Tuning an antibody against a HEPN domain protein

The target is a HEPN domain-containing protein from the PVC group of bacteria. The site is mostly helical, with a hydrophobic patch beside a stretch rich in lysines.

Target sequence: MDNLTIEDLENLSKQRLKDAEVLYAAGRYDGAFYICGYAVELALKKKICITLGWDGYPGRGKGSEKYKSFKTHKFEDLLHFSGVEKKINKQFLSEWSIVMKWDPEIRYSSKKQTDGDAENLINSAKILLKCL

Starting antibody Fv: VH: EVQLQQSGPELVQPGASVKISCKTSGYDLADYVLHWVKQSHGKSLEWIGGIIPIYGIASYKQSFKDKATLTVDKSSSTAYMELNSLTSEDSAVYYCATLTYAYWGQGTLVTVSA VL: DILLTQSPAILSVSPGERVSFSCRASQSVSDFLHWFQQRINGSPRLLIEYATMLASGIPSRFSGSGSGTDFTLTINSVESEDIADYYCQQTNYAPPTFGSGTKLEIK

Co-folded model of the target and the binder:
């Protein structure tokens, strides 16, 4: 059981979105912003599994070495392989443009996120997760 | 303009192998999943598998895992599907498709006969 | 695997008529249902994406509707160039699967 299943990816995505909402309500805007991006990443990885006919996304374990570079957080790459890029670009471009600015390297930044930054990301993520 | 140009028809004997090419142009082959689809005469379409060319990672429908092998040559922008141990049930038209099935090759007829 | 049932197997209509193609999924595929046209000796051609979204370069006489398990492709006013087989495809579950097809004939 080395891979995150499609069910795992969906459940974890929903949990990360809930985590972001709780942090936002508590005034923890940096944390809310940071965690929210993972909700979108997990949903895109679920769609990649569906597109490729996989039971789950490659994790760490035996035989996963050839997938090493595929373990990416780059949303552009994830969207390309997801099978939903045209839907997103045609119907959800504004939400995507907000989400595209997310980067896991934010955990190393001293720059503060505003309540508006966090709110925009969370609202965009909610819309995107419904169409993924 | 995106184009997928497949190799020509194949007439082969049972037990042989065949390698079908799909040469791509008008987009970056590396960036998108390329799919292979089978259509037996007078029948519907059946997904064989797909490949992520930048990583060389292929995935297959379970019934094709021991039948098909998908590869890519990025330098020539060409995807390949090899079918092994051919039987009459493998006689079909085979398509490549990409950009979420928006672009299809012209198809390659494979005929397996004694 | 998700079974897509298309009905009827053959539609026969006169030019200018409105025609509808049915596709029913064995379980909900949300809006991840796509429609293809295949003319004789031709490759599949994407018509409709995500149940309702008209693909690039496709005439506006084509439209799609439905969600979940029941989907419809409609040609508002059939033209002679529309003689073809029509297939639905779902991409909500792995592996992607295609319907059995409906042949459109023009009287």
């Amino acid at each position: 059981m080395d891979n995150l299943t499609i069910e795992d990816l969906e459940n974890l995505s929903k949990q990360r979105l809930k985590d972001a909402e709780v942090l936002y309500a508590a005034g923890r805007y940096d944390g809310a912003f940071y965690i929210c991006g993972y909700a979108v990443e997990l949903a895109l990885k679920k769609k990649i599994c569906i597109t490729l006919g996989w039971d789950g996304y490659p994790g760490r374990g035996k035989g996963s070495e050839k997938y090493k570079s595929f373990k990416t957080h780059k949303f552009e790459d994830l969207l390309h392989f997801s099978g939903v890029e045209k839907k997103i670009n045609k119907q959800f471009l504004s939400e995507w443009s907000i989400v595209m600015k997310w980067d896991p390297e934010i955990r190393y930044s001293s720059k503060k996120q505003t309540d508006g930054d966090a709110e925009n990301l969370i609202n965009s993520a909610k819309i995107l997760l419904k169409c993924l | 303009e995106v184009q997928l140009q497949q190799s020509g028809p194949e007439l082969v004997q049972p037990g042989a192998s065949v390698k079908i090419s799909c040469k791509t142009s008008g987009y970056d082959l590396a960036d998108y999943v390329l799919h292979w689809v089978k259509q037996s005469h007078g029948k519907s379409l059946e997904w064989i598998g797909g490949i992520i060319p930048i990583y060389g990672i292929a995935s297959y429908k379970q019934s094709f895992k021991d039948k098909a092998t998908l590869t890519v040559d990025k330098s020539s922008s060409t995807a390949y599907m090899e079918l092994n141990s051919l039987t009459s049930e493998d006689s079909a038209v085979y398509y490549c498709a990409t950009l979420t099935y928006a672009y299809w090759g012209q198809g390659t007829l494979v005929t397996v006969s004694a | 695997d998700i079974l897509l049932t298309q009905s009827p197997a053959i539609l026969s209509v006169s030019p200018g008529e409105r025609v509808s193609f049915s596709c029913r999924a064995s379980q909900s595929v949300s809006d991840f249902l796509h429609w293809f046209q295949q003319r004789i000796n031709g490759s599949p051609r994407l018509l409709i994406e995500y149940a309702t979204m008209l693909a690039s370069g496709i005439p506006s006489r084509f439209s799609g509707s439905g969600s979940g398990t029941d989907f419809t492709l409609t040609i508002n006013s059939v033209e002679s160039e529309d003689i073809a087989d029509y297939y639905c495809q779902q991409t909500n579950y792995a592996p992607p699967t295609f319907g059995s097809g409906t042949k459109l004939e023009i009287k």

All structures and binding changes here come from computer prediction, not from lab measurement. Antibody residues are marked VH or VL and numbered sequentially along each chain; unmarked residues belong to the target. Each mutant is made from, and compared with, the best design so far, called the parent.

VH S59 hydrogen-bonds to target W54 and the backbone of L52, while VL N92 grazes K47 and I50. Does VH S59->V + VL N92->F affect binding?

Prediction: It seems to, and binding weakens sharply. No reliable pose emerges. Valine lacks serine's hydrogen-bonding hydroxyl, which may matter, but either swap could be responsible.

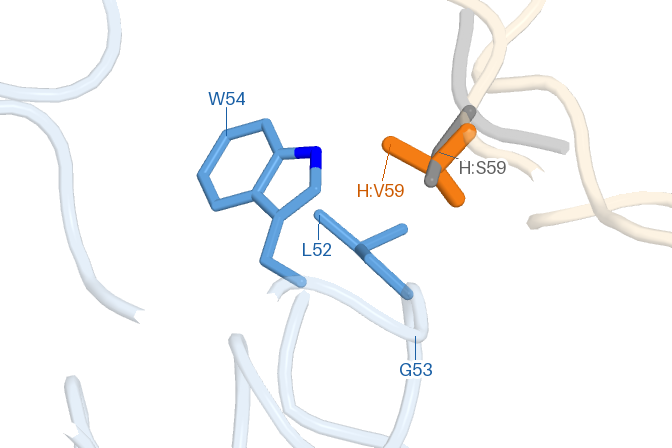
VH S59->V beside target L52, G53 and W54, with the old side chain gray, the new one orange and target residues blue. Only one of the repeated predictions is pictured each time, with dashes for its possible hydrogen bonds; some don't hold up in repeat predictions, and the text doesn't count them.

VH I52 rests against target L52, F70 and F81, and VL P96 has no lasting contact. How does VH I52->V + VL P96->I look for binding?

Prediction: Promising, as binding improves, and both swaps join the parent. Valine keeps the same hydrophobic partners, and the new isoleucine brushes I50. Elsewhere, VH I54 reaches F81 and VH Y32 hydrogen-bonds to E85, though VH T100 loses its bond to K86. The loops may simply settle better.

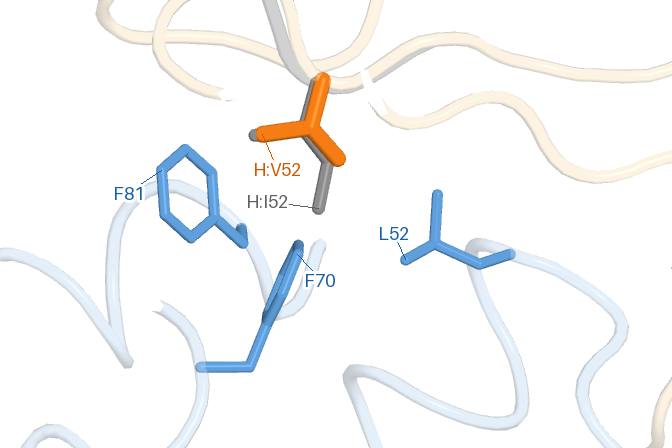
VH I52->V with target L52, F70 and F81.

VL T91 skims target K47 and I50, and VL A94 lies against G53. What does VL T91->W + VL A94->L do to the bound state?

Prediction: It is greatly destabilised. The antibody can no longer be placed with confidence. Both side chains grow, so crowding is a plausible cause.

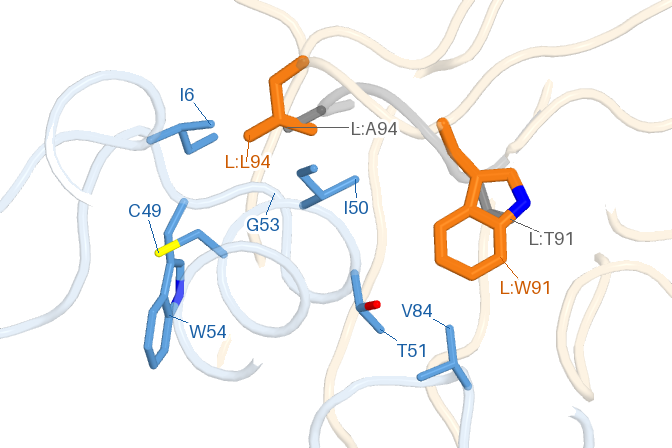
VL T91->W and VL A94->L near target I50, G53 and W54.

VH T100, in CDR-H3, sits against target G83. Does the VH T100->E mutant hold on more tightly?

Prediction: Seemingly yes, and it becomes the parent. Glutamate lies along G83 through K86 and hydrogen-bonds to the backbone of V84, E85 and K86. Backbone NH groups are good partners for a carboxylate, which probably outweighs the nearby negative charge of E85.

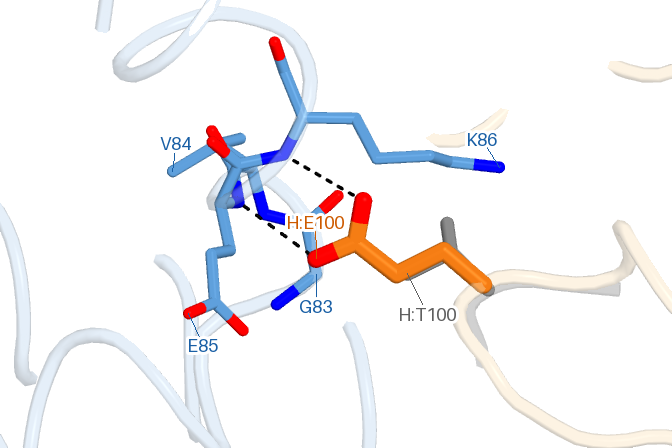
VH T100->E alongside target G83, V84, E85 and K86.

VL F32 leans on target K47 and L132, and the framework residue VL E49 forms a salt bridge with K86. Does VL F32->L + VL E49->M change binding?

Prediction: Apparently so, with binding weakened. Leucine makes only glancing contacts, methionine touches K86 without pairing with its charge, and CDR-H3 loses backbone hydrogen bonds to K86. Lost packing and lost charge may both contribute.

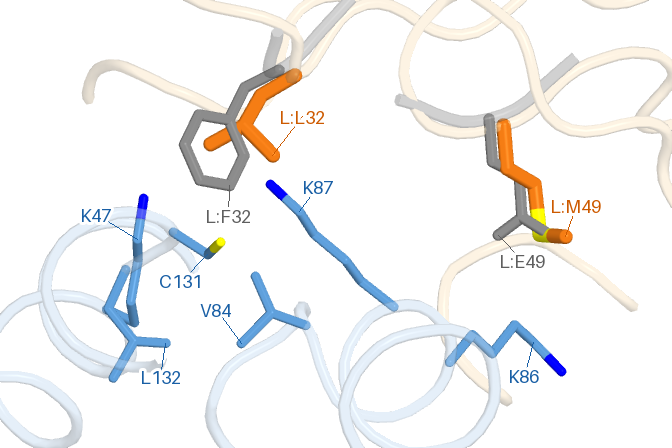
VL F32->L and VL E49->M with target K47, K86 and L132.

VH Y55 covers target S69, F70 and F81, while VH A102 just reaches K86. How does binding look with VH Y55->I + VH A102->D?

Prediction: Poor, as it deteriorates badly. Isoleucine keeps only F70, and aspartate finds no steady partner. Neighbouring contacts with F70 and F81 also go, suggesting a looser fit over the hydrophobic patch.

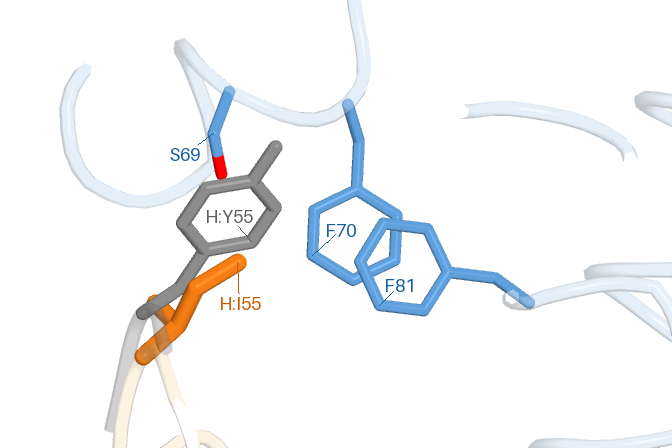
VH Y55->I with target S69, F70 and F81.

VH E100 bonds to the target backbone from V84 to K86, and the backbone of VL L54 bonds to K90. What is the impact of VH E100->F + VL L54->G on the bound state?

Prediction: It is strongly destabilised. Phenylalanine touches only G83, and glycine scarcely meets K90. A ring cannot replace the carboxylate's hydrogen bonds, and glycine may also slacken its loop.

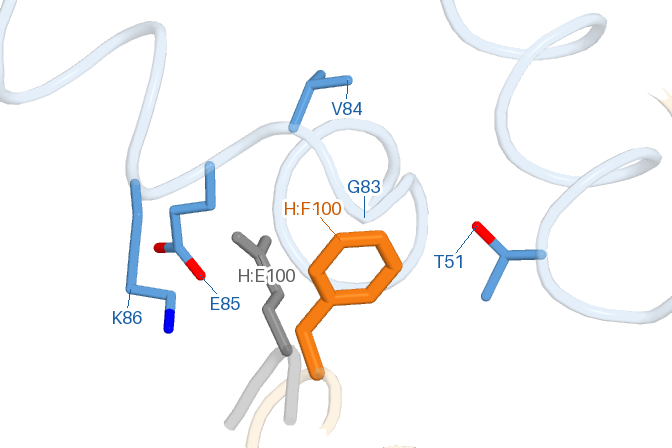
VH E100->F near target G83, V84, E85 and K86.

VH I54 contacts target F81, while VL Y50 rests on K87 and hydrogen-bonds to the G83 backbone. Does VH I54->W + VL Y50->K tighten the antibody's hold?

Prediction: Seemingly not; its grip loosens drastically. There is no trustworthy pose to inspect. The new lysine may be repelled by K87, or tryptophan may be too bulky.

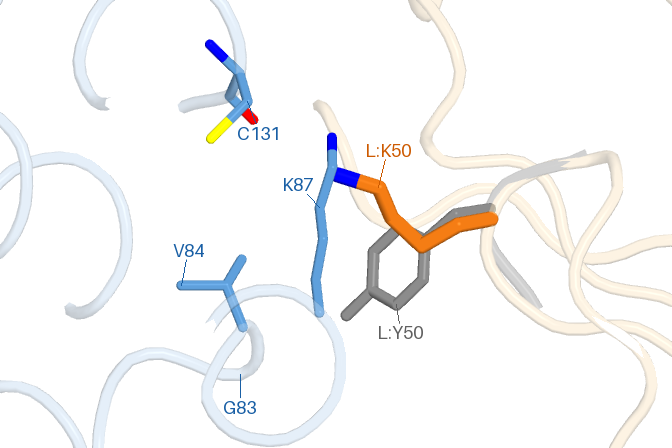
VL Y50->K laid onto the parent's pose, with target G83, V84, K87 and C131.

VH S59 hydrogen-bonds to target L52 and W54, and VL F32 meets K47 and L132. Does VH S59->P + VL F32->W make a difference to binding?

Prediction: It seems to, and binding is much weaker. Tryptophan adds contacts with V84 and C131, but proline sits against L52 and W54 without serine's hydrogen bonds. Their loss is a likely cost, though the swaps are not tested apart.

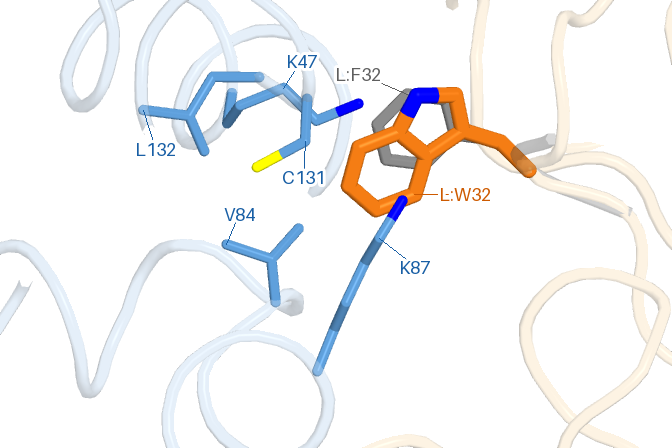
VL F32->W among target K47, V84, C131 and L132.

VL T91, in CDR-L3, lightly touches target K47 and I50. How does VL T91->S look?

Prediction: Unremarkable, with binding about unchanged, so the parent stays. Serine makes the same faint contacts, suggesting that threonine's methyl group adds little.

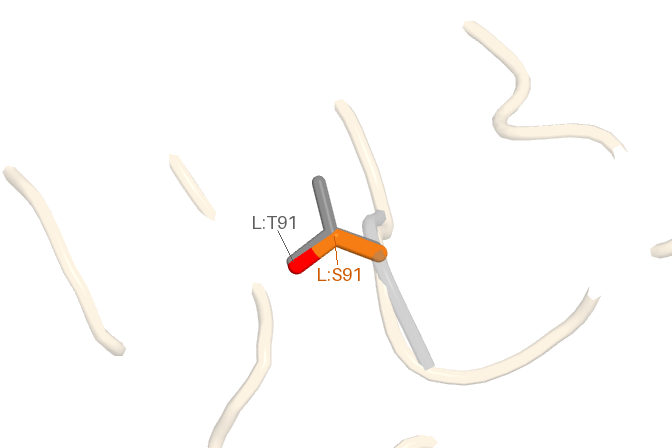
VL T91->S, with no target residue close enough to be drawn.

VH D31 grazes target H80 and F81, and VL E49 both lies against K86 and pairs with its charge. How does VH D31->N + VL E49->D affect the bound state?

Prediction: It is stabilised, and both swaps are carried forward. Asparagine settles against H80, and the shorter aspartate keeps the salt bridge. VH Y32 gains a hydrogen bond to H80, and VH Y55 gains one to the S69 backbone. These may explain the improvement, but neither swap can be credited alone.

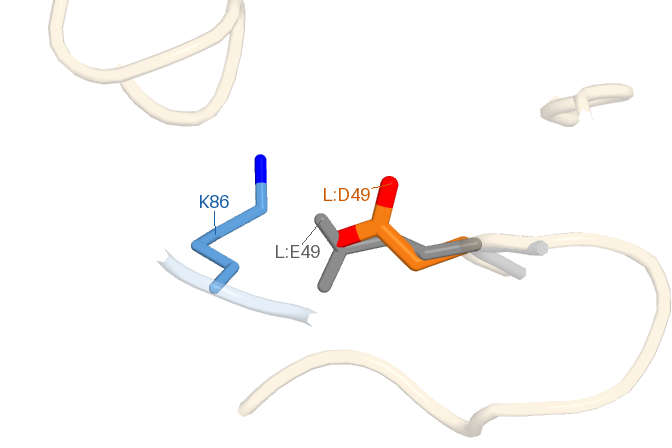
VL E49->D beside target K86.

VH Y55 now bonds to the target's S69 backbone while covering F70 and F81, and VL D49 pairs with K86. Does the VH Y55->Q + VL D49->E mutant grip more firmly?

Prediction: Seemingly not; its hold is far looser. Glutamine keeps tyrosine's neighbours but drops the hydrogen bond, and VH Y32 loses its bonds to H80 and E85. The salt bridge survives, and earlier parents tolerate glutamate there, so losing the tyrosine is the likelier problem.

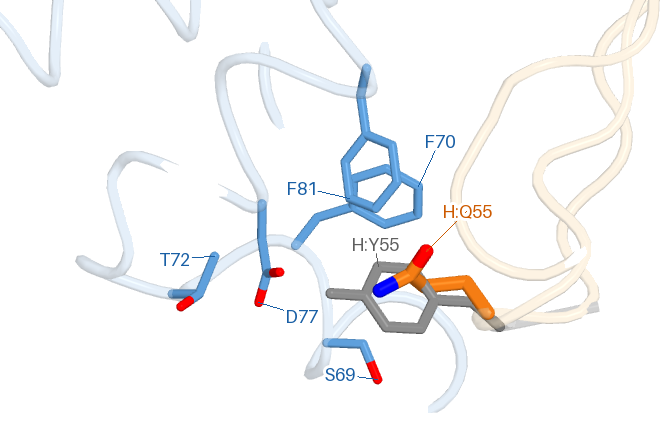
VH Y55->Q near target S69, F70 and F81.

VH S59 hydrogen-bonds to target L52 and W54, and VH E100 to the backbone from V84 to K86. Does VH S59->D + VH E100->F alter binding?

Prediction: It appears to, with binding greatly weakened. Aspartate keeps the W54 bond but loses L52, and phenylalanine lies along H80 through G83 without hydrogen bonds. Both swaps give up bonds to the target backbone, probably at a cost the new packing cannot repay.

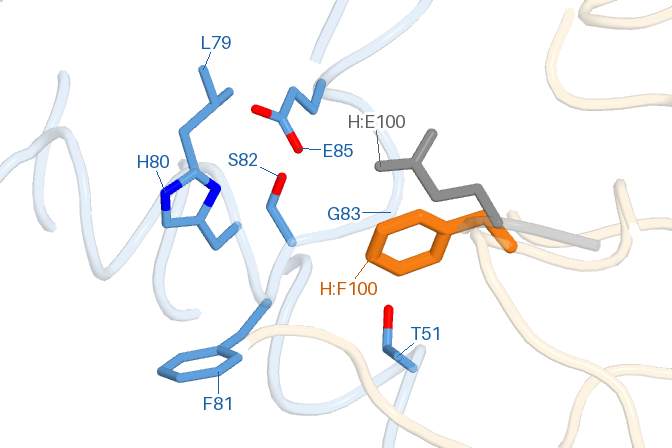
VH E100->F with target H80, F81, S82 and G83.

VH Y55 spans target S69, F70 and F81, while VH E100 runs along G83 through K86. What is the outlook for VH Y55->K + VH E100->H?

Prediction: Poor; binding deteriorates steeply. Lysine stays on the patch without the S69 bond, and histidine retains only G83. Neither seems able to reproduce the hydrogen bonding it replaces.

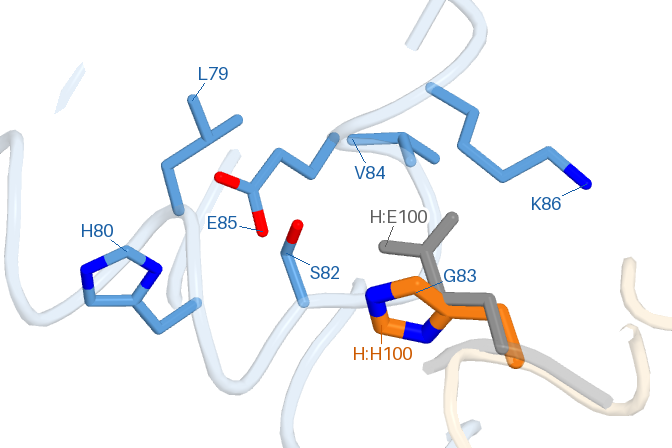
VH E100->H near target G83, V84, E85 and K86.

VH I57 nestles against target K66, Y67 and F70, and VL F32 against K47 and L132. How does the bound state respond to VH I57->R + VL F32->V?

Prediction: It is severely destabilised. The antibody shifts, arginine ends up against W54 and P58, and valine has no steady contact. The original hydrophobic side chains may help hold the antibody in position.

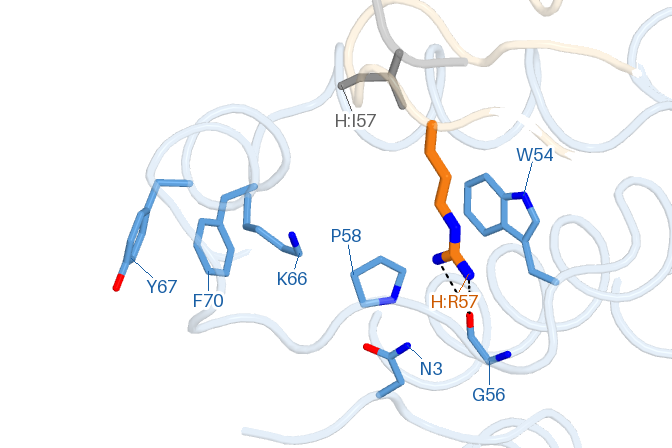
VH I57->R with target W54, P58, K66, Y67 and F70.

VH I54 touches target F81, and VL A94 fits against I50 and G53. Does VH I54->T + VL A94->T give a tighter hold?

Prediction: Seemingly not; the grip loosens. VH T54 lets go of F81, and VL T94 keeps only I50. Polar threonine probably suits these nonpolar contacts less well.

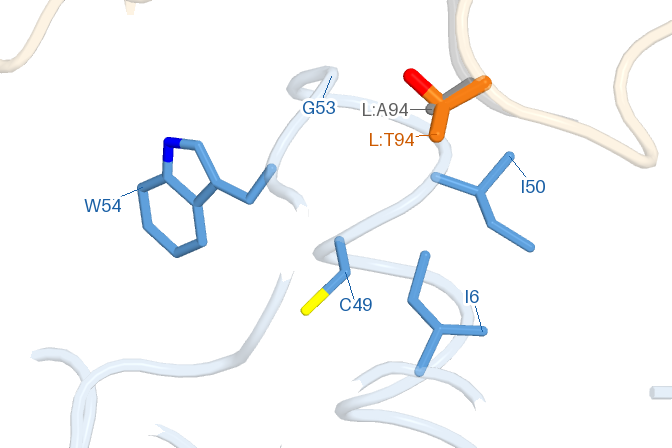
VL A94->T near target I50, G53 and W54.

The best design overall carries VH D31->N + VH I52->V + VH T100->E + VL E49->D + VL P96->I. It is predicted to bind far better than the starting antibody, with a confidently modelled interface.

Final sequence: VH: EVQLQQSGPELVQPGASVKISCKTSGYDLANYVLHWVKQSHGKSLEWIGGIVPIYGIASYKQSFKDKATLTVDKSSSTAYMELNSLTSEDSAVYYCATLEYAYWGQGTLVTVSA VL: DILLTQSPAILSVSPGERVSFSCRASQSVSDFLHWFQQRINGSPRLLIDYATMLASGIPSRFSGSGSGTDFTLTINSVESEDIADYYCQQTNYAPITFGSGTKLEIK

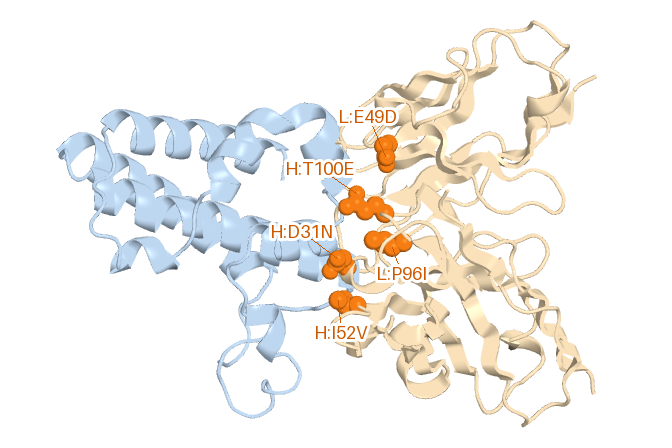
The final complex, with the target pale blue, the antibody pale orange and side chains that differ from the start as orange spheres.

The predictions favor a binder that hydrogen-bonds to this target's backbone. The clearest case is glutamate at VH 100, facing V84 through K86, the only gain traced to a single swap. Hydroxyl-bearing residues also appear useful: VH S59 at L52 and W54, VH Y55 at S69, VL Y50 at G83, and VH Y32 at the side chains of H80 and E85, with VH N31 alongside.

They also favor hydrophobic cover for target L52, F70 and F81, supplied by VH V52, VH I54, VH I57 and the ring of VH Y55. On the light chain, the preferred design has VL F32 against K47 and L132, and acids at VL 49 and VL 31 to pair with K86 and K87.

Most warnings come from paired swaps, so they are less certain for any one position. The predictions argue against trading hydrogen bonds for bulk at VH 59 or VH 100, replacing the tyrosine at VH 55, and putting polar or charged side chains on the hydrophobic patch. They also discourage shrinking VL F32, crowding VL 91 and VL 94, and removing an acid or adding a positive charge beside the target's lysines.